# Replacements at an antibody Fv interface with a DUF3489 domain

Target, a DUF3489 domain-containing protein from Alphaproteobacteria: MTKAKQQTATPVSEKGPSKLDRLIALLRQPDGATMPVMMEATQWQAHSVRGALAGSLRKKGHAVQSAAKDGVRTWRIVEAAQ

Starting antibody Fv: VH: EVQLQESGAELMKPGASVKISCKATGYSITKSAMEWIKQRPGHSLEWIGEILLHFNALYYNEKVKGKVTFTADASSNTAYMQLSSLTSEDSAVYYCARMNNGIDYWGQGTTLTVSS VL: DIELTQSPATLSVTPGDSVSLSCRASQSVQNLLHWYQQKSHESPRLLIKYAKKLVSGIPSRFSGSGSGTDFTLSINSVETEDFGVYFCQQDDDLPLTFGGGTKLDIK

Here is the predicted structure of the unmutated complex.
């Protein structure tokens, strides 16, 4: 057993963005995201996405809004300033 | 095996309060969403709200604002729904149910009858 | 609130007939639409999830189609145990809502 492949390769060094990070990136796009798009990006169910939108993102300081665009509910992060 | 066992039928007078319990076995209520659903005779299913214990969040249908209160006891794996200021419109069957890519497990239903 | 309109309200058929039940949403729910069966004196039972995905243990004579606002539950060769009420339900936005149901009756 060598130390070379320590799995303490801390989670950050070998892993892409967290599921929450992917969600934030989607929500910052100009058109935001629909529920299925957010579910696919996170591999979460709808209720879990809603929980993150209402809780986890708010705790990180993001304001999330939703609106119907062309008959489809979309969510987006509202930035305080450009 | 997942099961949701609700408390038994209730006969109540107008103005009273009632607390319906839902004991889960086969999974932890802290790990899945739980829905509460009302069905009056001859009516469709009406969503009352959901408990998301993992997110420490509760969601209520606006139509039941001030009427319904959710609580839960993680140690007994039991959720509760309290209905206050009962009227005849509250007479219905009440279900607790697990949301897991659709509502995949339902309690047996608790019949509430509110009559003078 | 997203309104789900089911039609017809009642459908009378003979065992062996094939039927289609409609659910229409007041706005797009994408594929976040589930179907349930409720037999007399029983709790509802999940049949189809995400518009088209048959739940494990549900007979293959059941199928779902559609997306957006128009959805169909199909039963190919109805059997006597299929009589009951069928509900659609959306999970795109809160509040969660159900359709009014279609009662499948024996003719």
């Amino acid at each position: 057993m060598t130390k070379a492949k320590q799995q303490t390769a801390t989670p950050v060094s070998e892993k892409g963005p967290s599921k929450l990070d992917r969600l934030i990136a989607l929500l910052r796009q100009p058109d935001g995201a629909t529920m299925p798009v957010m579910m696919e990006a996170t591999q979460w169910q709808a209720h879990s996405v809603r929980g993150a939108l209402a809780g986890s993102l708010r705790k990180k300081g993001h304001a999330v809004q939703s609106a119907a665009k062309d008959g489809v509910r979309t969510w987006r992060i509202v930035e305080a300033a450009q | 095996e997942v099961q949701l066992q609700e408390s038994g039928a209730e006969l109540m007078k107008p103005g009273a309060s009632v607390k319906i319990s839902c004991k889960a076995t086969g999974y932890s209520i802290t790990k899945s969403a739980m829905e509460w659903i009302k069905q009056r005779p001859g009516h469709s299913l009406e969503w009352i709200g959901e408990i998301l214990l993992h997110f420490n969040a509760l969601y209520y249908n606006e139509k039941v604002k001030g009427k319904v209160t959710f609580t839960a006891d993680a140690s007994s794996n039991t959720a509760y729904m309290q209905l206050s200021s009962l009227t005849s419109e509250d007479s219905a069957v009440y279900y607790c149910a697990r949301m897991n890519n659709g509502i995949d497990y339902w309690g047996q239903g608790t019949t509430l009858t509110v009559s003078s | 609130d997203i309104e789900l309109t089911q039609s017809p309200a009642t459908l009378s058929v003979t065992p062996g007939d094939s039927v289609s039940l409609s659910c229409r949403a007041s706005q797009s729910v994408q594929n976040l639409l589930h179907w349930y069966q409720q037999k007399s004196h029983e709790s509802p039972r999940l049949l189809i999830k995400y518009a088209k995905k048959l739940v494990s243990g549900i007979p293959s004579r059941f199928s779902g189609s559609g997306s957006g606002t128009d959805f169909t539950l199909s039963i190919n060769s109805v059997e006597t145990e299929d009589f009951g009420v069928y509900f659609c339900q959306q999970d795109d936005d809160l509040p969660l809502t159900f359709g009014g149901g279609t009662k499948l009756d024996i003719k």

The site centered on a largely helical stretch of the target running from Gln45 through His47 and Arg50 to Gly51. It also took in the helix residues Met35, Pro36 and Met39, and a loop and strand bearing Gly71, Val72 and Arg73. In the starting design, VH lay against Gln45, His47, Ser48 and Gly51, while VL covered the remainder and paired an aspartate with each of the two arginines.

Antibody residues carry the prefix VH or VL and are numbered sequentially along each chain, not by an antibody numbering scheme. Unprefixed residues belong to the target. All structures and effects were computed by structure prediction, and nothing was measured in the laboratory. Each candidate was compared with the baseline, the best design up to that point.

## The CDR3 loops and their neighbors

The first candidate combined VL L32P with VL D91W and was predicted to bind far worse than the starting design. In the baseline, VL Leu32 in CDR-L1 rested against Met35, Pro36 and Met39, and VL Asp91 in CDR-L3 held Arg50 through a salt bridge and a backbone hydrogen bond. The candidate could not be placed reliably on the target, so its contacts were unknown. Proline may have distorted the loop, and tryptophan put a bulky, uncharged ring where an acid had met an arginine. Either could have been responsible.

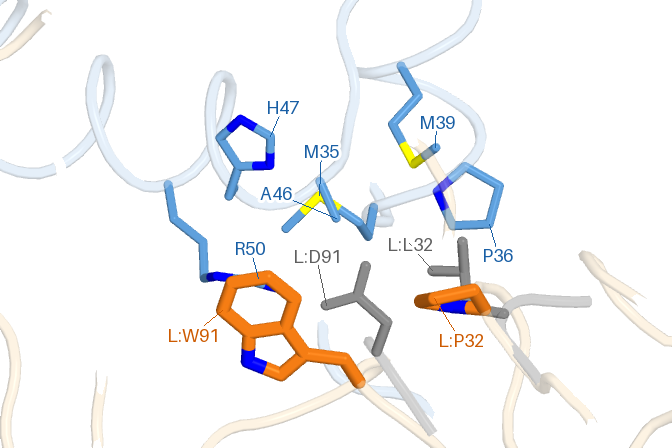
VL L32P and VL D91W laid onto the baseline pose near Met35, Pro36, Met39 and Arg50, with old side chains gray, new ones orange and target residues blue. Throughout, dashed lines are the polar contacts of just the one model drawn; the text counts only contacts that most of the models share.

VH M99S, in CDR-H3, left predicted affinity essentially unchanged. The methionine had packed against His47, whereas the serine met the same residue through a hydrogen bond involving backbone. The polar contact may have made up for the lost packing, which suggested that a large hydrophobic side chain was not required here. The methionine was retained.

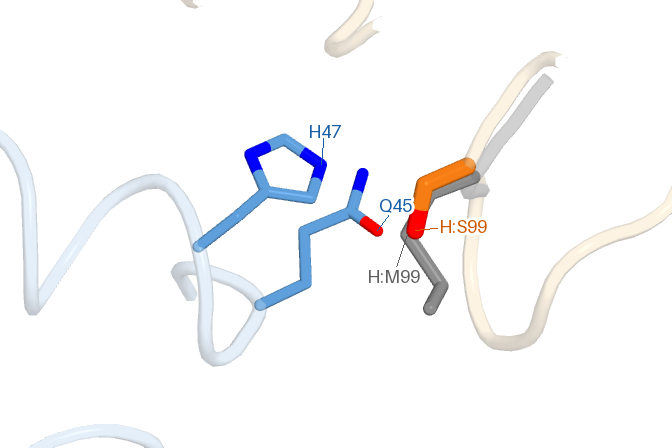
VH M99S beside target Gln45 and His47.

Together, VH E50K and VH N101R were computed to be strongly unfavorable. VH Glu50 in CDR-H2 had only grazed His47 and Arg50, while VH Asn101 in CDR-H3 had lain against Gln45 and shared a backbone hydrogen bond with it. No dependable binding arrangement emerged for the candidate. A lysine near Arg50 would be expected to be repelled, and a long arginine might not have fitted beside Gln45, but the two effects were not separated.

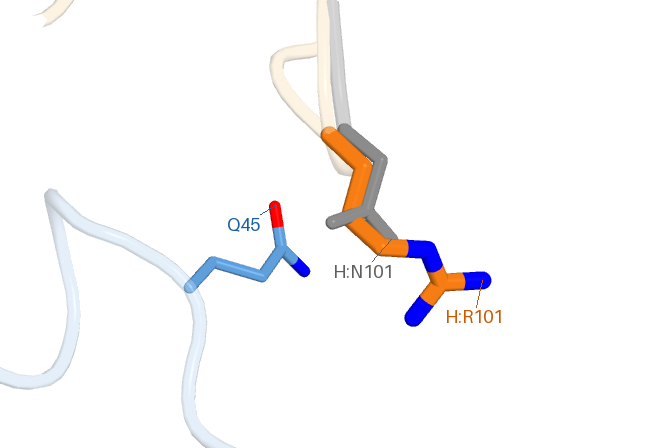
VH N101R laid onto the baseline pose next to target Gln45.

The candidate carrying VL Q27N scored about level with the baseline. The glutamine in CDR-L1 had brushed Gly71 and Arg73, and the shorter asparagine brushed only Gly71. VL Leu32 also lost its contact with Met35. Position 27 appeared too peripheral for one methylene group to matter, and the starting design remained the baseline.

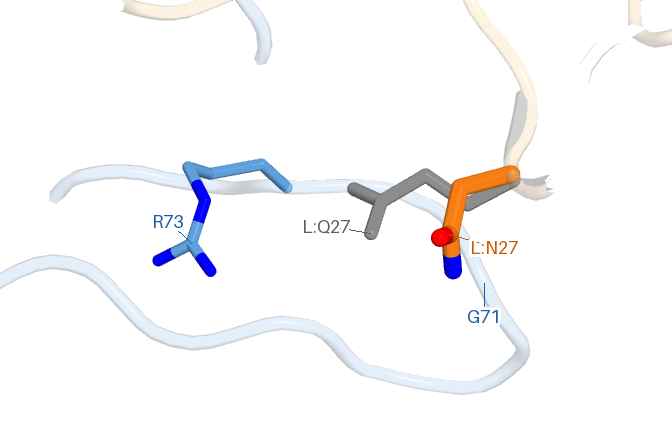
VL Q27N near target Gly71 and Arg73.

## CDR-H2 and CDR-L3 along the Arg50 helix

VH A57Q was predicted to bind better. The alanine in CDR-H2 had made no consistent contact with the target. Glutamine reached across to Gly51, packing against it and forming a hydrogen bond to its backbone. Glycine leaves a helix surface unusually exposed, and the longer side chain probably took advantage of that opening. This candidate became the baseline.

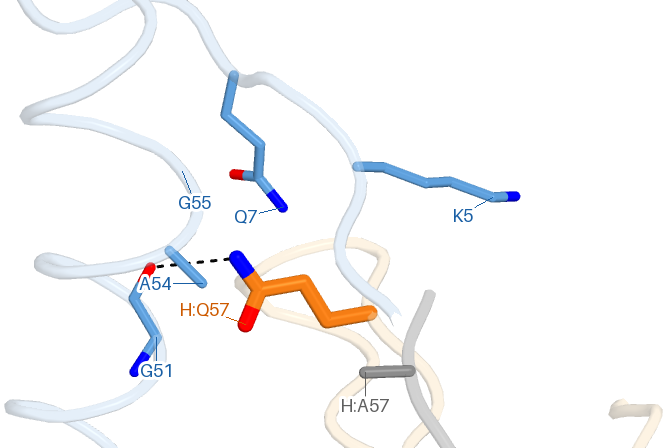
VH A57Q with target Gly51, Ala54 and Gly55.

Predicted affinity rose again with VL D91E and VL D92E, which lengthened two adjacent acids in CDR-L3. VL Glu91 kept the backbone hydrogen bond to Arg50 and gained packing against Ala46, although it lacked the aspartate's salt bridge in this model. Position 92 stayed in marginal contact with Met35, Pro36, Arg50, Arg73 and Trp75. Extra reach without loss of negative charge may have suited this basic surface, but neither replacement could be credited alone. Both were carried forward.

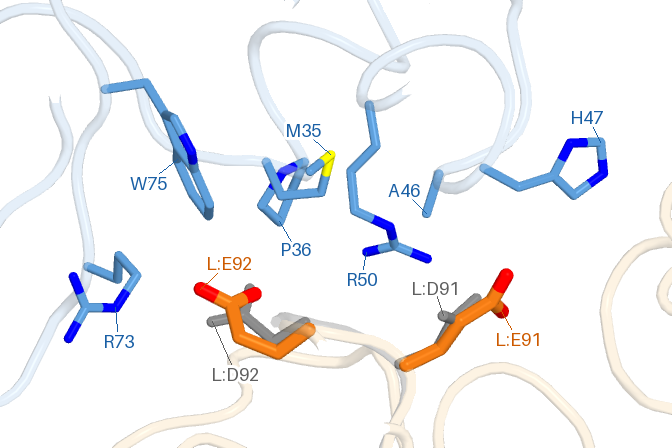
VL D91E and VL D92E among target residues including Ala46, Arg50, Arg73 and Trp75.

A candidate pairing VH F55W with the reversion VL E91D scored below the new baseline. VH Phe55 in CDR-H2 had covered Ser48, Gly51 and Ala52. Tryptophan kept those contacts, added Trp44 and hydrogen-bonded to Ser48. VL Asp91 recovered the salt bridge to Arg50 but gave up Ala46. Elsewhere, VL Gln30 came away from Thr34 and VL Leu32 from Met35. The larger ring or the shorter acid may have shifted the Fv at the expense of CDR-L1. The added polar contacts did not ensure a better prediction, and both replacements were discarded.

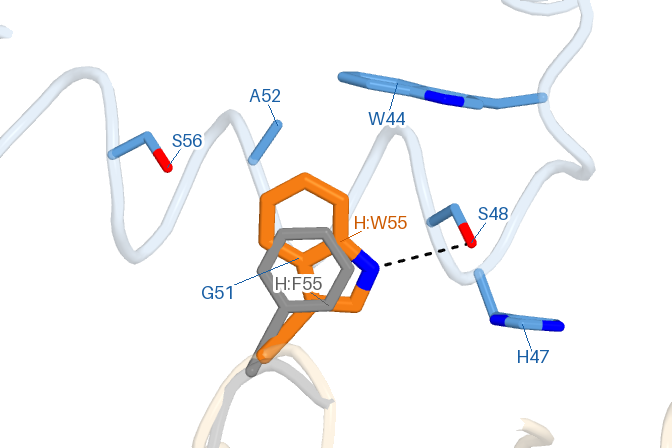
VH F55W against target Trp44, Ser48, Gly51 and Ala52.

## VL contacts with Met39, Gly71 and the arginines

VL S28R with VL Y50D was predicted to destabilize the complex severely. In CDR-L1, the arginine preserved the serine's main-chain hydrogen bond with Gly71 and its packing on Val72, and also packed on Gly71. In CDR-L2, the tyrosine had lain against Met39, but the aspartate made no lasting contact.

The heavy chain's contacts changed as well. VH Gln57 lost Gly51 and VH Asn101 lost its packing on Gln45, while VH Glu50 formed a salt bridge with Arg50 and VH Tyr59 engaged Ala54 and the Arg50 backbone. Exchanging an aromatic ring for a small acid beside a methionine seemed the likelier cause of the decline, although it was not tested alone. The baseline was kept.

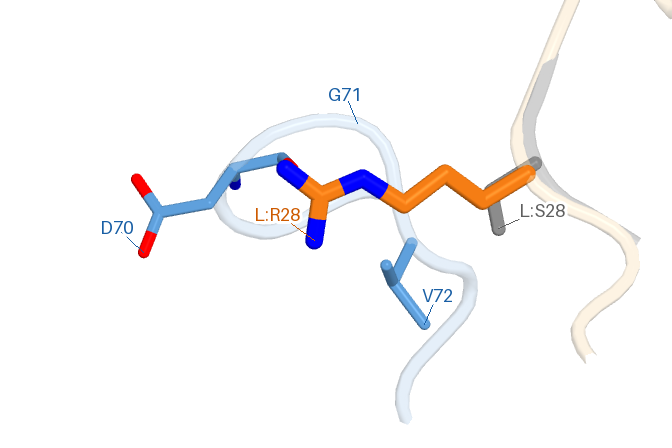
VL S28R beside target Asp70, Gly71 and Val72.

Predicted affinity was also far lower for VL E91W combined with VL D93K. VL Glu91 had contacted Ala46 and Arg50, and VL Asp93 had packed against Arg73 and formed a salt bridge with it. The model found no convincing pose for the candidate. The pair removed two acids facing arginines and put a positive charge near Arg73, so poorer charge complementarity was a plausible explanation, as was crowding by the ring. Both candidates containing VL Trp91 had now fared badly, each with a second replacement present.

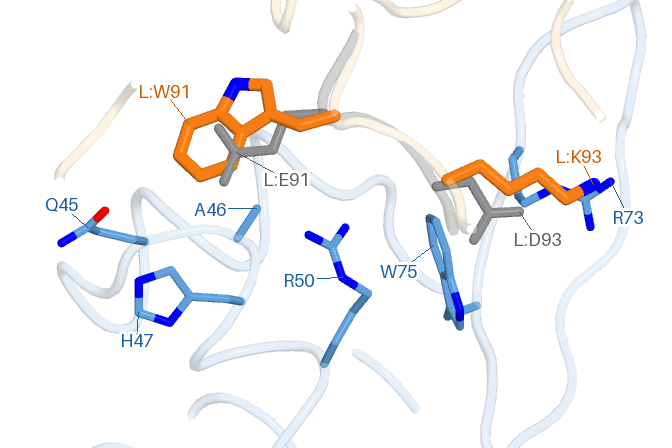
VL E91W and VL D93K laid onto the baseline pose near target Ala46, Arg50, Arg73 and Trp75.

VL S28Q alone was computed to be neutral and was not adopted. Glutamine maintained the main-chain hydrogen bond with Gly71 and packed against both Gly71 and Val72. VH Met99 gained a backbone hydrogen bond with His47, and VL Gln30 lost Thr34. The bond to Gly71 had persisted with serine, arginine and glutamine, as expected of an interaction that involves neither side chain.

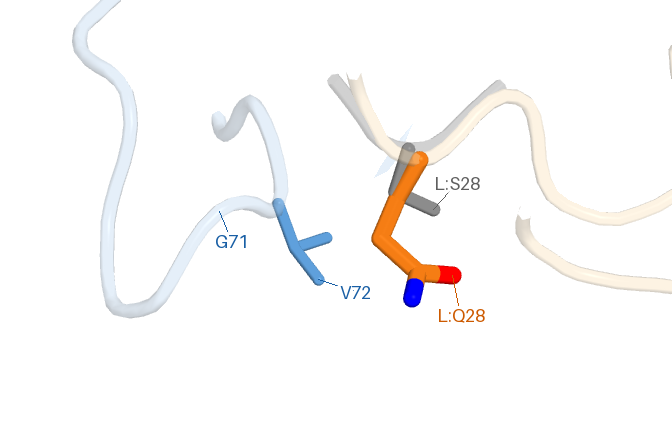
VL S28Q next to target Gly71 and Val72.

## CDR-H2 beside Arg50 and Ala54

VH Y59L was predicted to stabilize the complex. The tyrosine had only skimmed Arg50, Gly51 and Ala54, and the leucine likewise skimmed Arg50 and Ala54, so direct contacts did not account for the gain. Its neighbors changed more. VH Glu50 formed a salt bridge with Arg50, and VH Gln57 exchanged its hydrogen bond and packing at Gly51 for packing on Ala54 and Gly55. VL Gln30 lost Thr34. Removing the tyrosine may have let CDR-H2 settle differently along the helix. The candidate became the baseline.

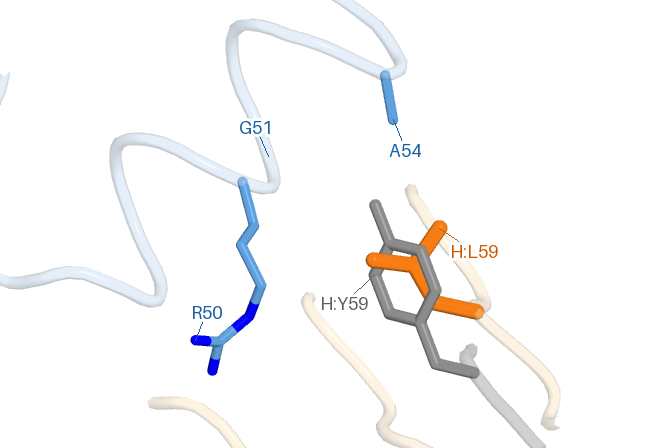
VH Y59L near target Arg50, Gly51 and Ala54.

Restoring a ring with VH L59F made no clear difference to predicted binding. Phenylalanine packed more fully against Arg50 and Ala54, but VH Gln57 lost its packing on Gly55 and VL Glu91 its packing on Arg50. Since phenylalanine matched leucine, the drawback of tyrosine may have been its hydroxyl group rather than its ring. Leucine stayed in place.

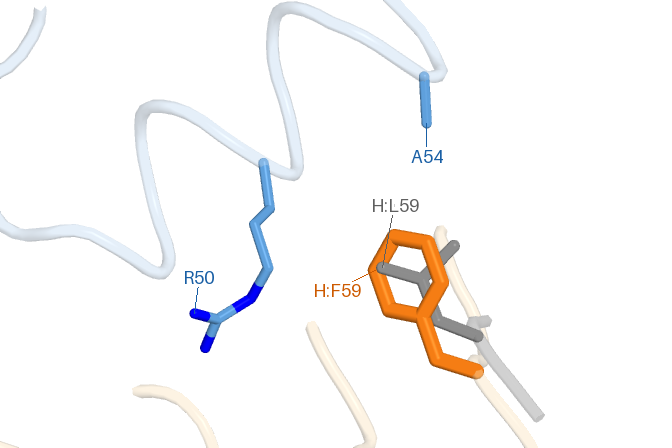
VH L59F beside target Arg50 and Ala54.

## The rim of the interface

VL D93T scored about the same as the baseline. The aspartate had packed against Arg73 and Trp75 and formed a salt bridge with the arginine. Threonine kept only the Trp75 contact, while VL Gln30 picked up Val72. The salt bridge therefore appeared dispensable in this background, perhaps because exposed ion pairs often contribute little. The aspartate was retained.

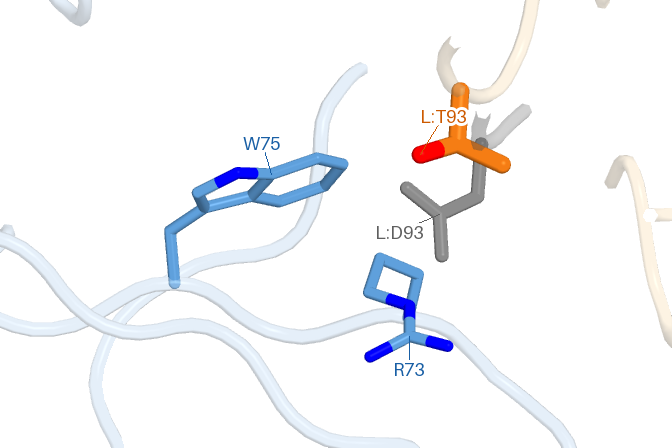
VL D93T with target Arg73 and Trp75.

The combination of VL S28Q and VL Q30Y, both in CDR-L1, was computed to be favorable. VL Gln28 preserved the main-chain bond with Gly71, though not the packing on Val72. VL Tyr30 covered both Thr34 and Pro36, where the glutamine had reached only Pro36. VL Leu32 traded Pro36 for Met35, and packing was lost between VL Tyr50 and Met39 and between VL Glu91 and Arg50.

Aromatic rings pack well against proline, and VL S28Q had been neutral on an earlier baseline. The tyrosine was thus the more probable source of the gain, although it was never tried alone. Both replacements entered the baseline.

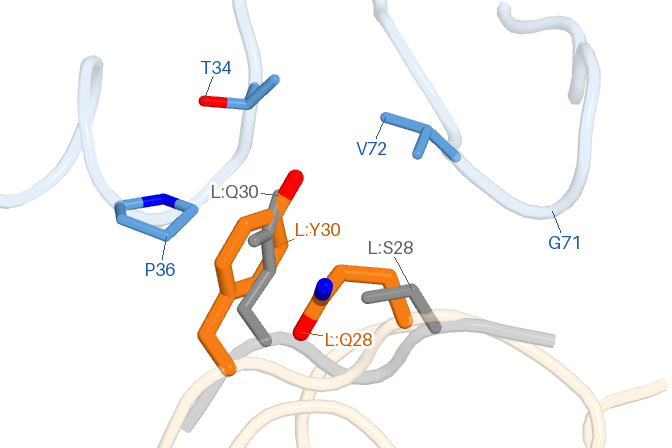
VL S28Q and VL Q30Y near target Thr34, Pro36, Gly71 and Val72.

With VH Q57I, predicted affinity held steady. Isoleucine packed against Ala54 and Gly55 just as glutamine did. In this background the position seemed to need enough bulk to reach the helix, with no particular requirement for an amide. Glutamine was kept.

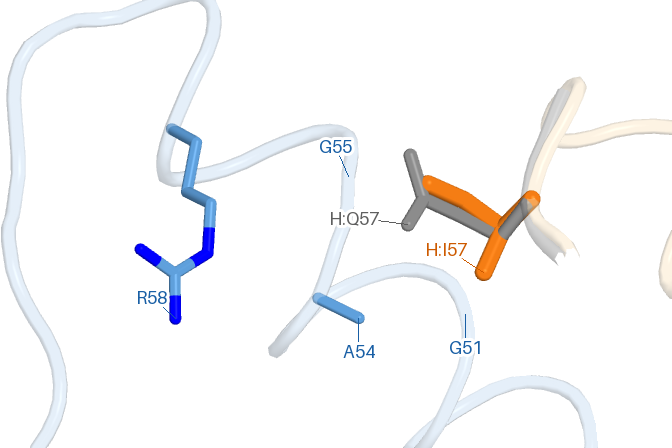
VH Q57I facing target Gly51, Ala54, Gly55 and Arg58.

## The resulting complex

The best design carried VH A57Q and Y59L together with VL S28Q, Q30Y, D91E and D92E. It was predicted to bind far better than the starting Fv, and its interface was modelled with confidence.

Final sequence: VH: EVQLQESGAELMKPGASVKISCKATGYSITKSAMEWIKQRPGHSLEWIGEILLHFNQLLYNEKVKGKVTFTADASSNTAYMQLSSLTSEDSAVYYCARMNNGIDYWGQGTTLTVSS VL: DIELTQSPATLSVTPGDSVSLSCRASQQVYNLLHWYQQKSHESPRLLIKYAKKLVSGIPSRFSGSGSGTDFTLSINSVETEDFGVYFCQQEEDLPLTFGGGTKLDIK

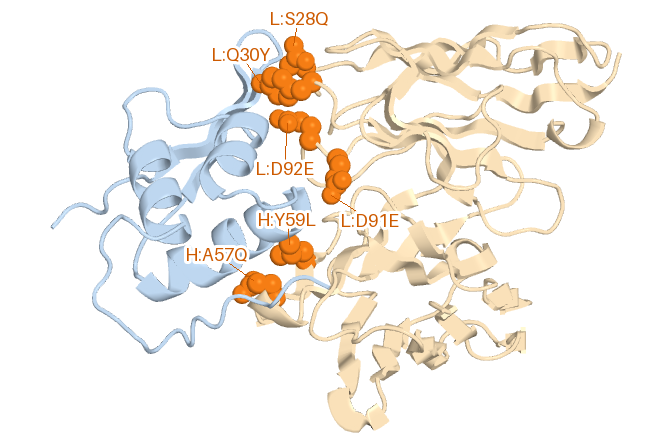
The whole final complex, with the target pale blue, the Fv pale orange and side chains that differ from the start as orange spheres.

## What the predictions favored at this site

The predictions favored acids around Arg50. In the final model, VH Glu50 and VL Glu91 both formed salt bridges with it, VL Leu94 packed against it, and VL Glu91 also reached Ala46. The nearby VL Glu92 was adopted only together with VL Glu91. Facing Arg73 and Trp75, VL position 93 accepted either aspartate or threonine.

Along the same helix, the preferred side chains covered small target residues: VH Phe55 over Ser48, Gly51 and Ala52, and glutamine or isoleucine at VH 57 over Ala54 and Gly55. Leucine at VH 59 scored above tyrosine, and phenylalanine matched leucine. VH Ala33 and VH Met99 lay against His47, with serine tolerated at position 99, and VH Asn100 and VH Asn101 supplied hydrogen bonds to Gln45.

On the other flank, the best model placed the aromatic VL Tyr30 over Thr34 and Pro36 and the hydrophobic VL Leu32 against Met35 and Met39. VL position 28 contributed mainly its backbone, which bonded to Gly71.

The predictions argued most strongly against candidates that put lysine at VH 50 or VL 93, tryptophan at VL 91, proline at VL 32, aspartate at VL 50, or arginine at VH 101 or VL 28. VH Trp55 with VL Asp91 was also disfavored. All of these were tried in pairs, so the individual penalties remained uncertain. The pattern favored keeping positive charge away from the two arginines and keeping nonpolar cover over the methionine and proline patch.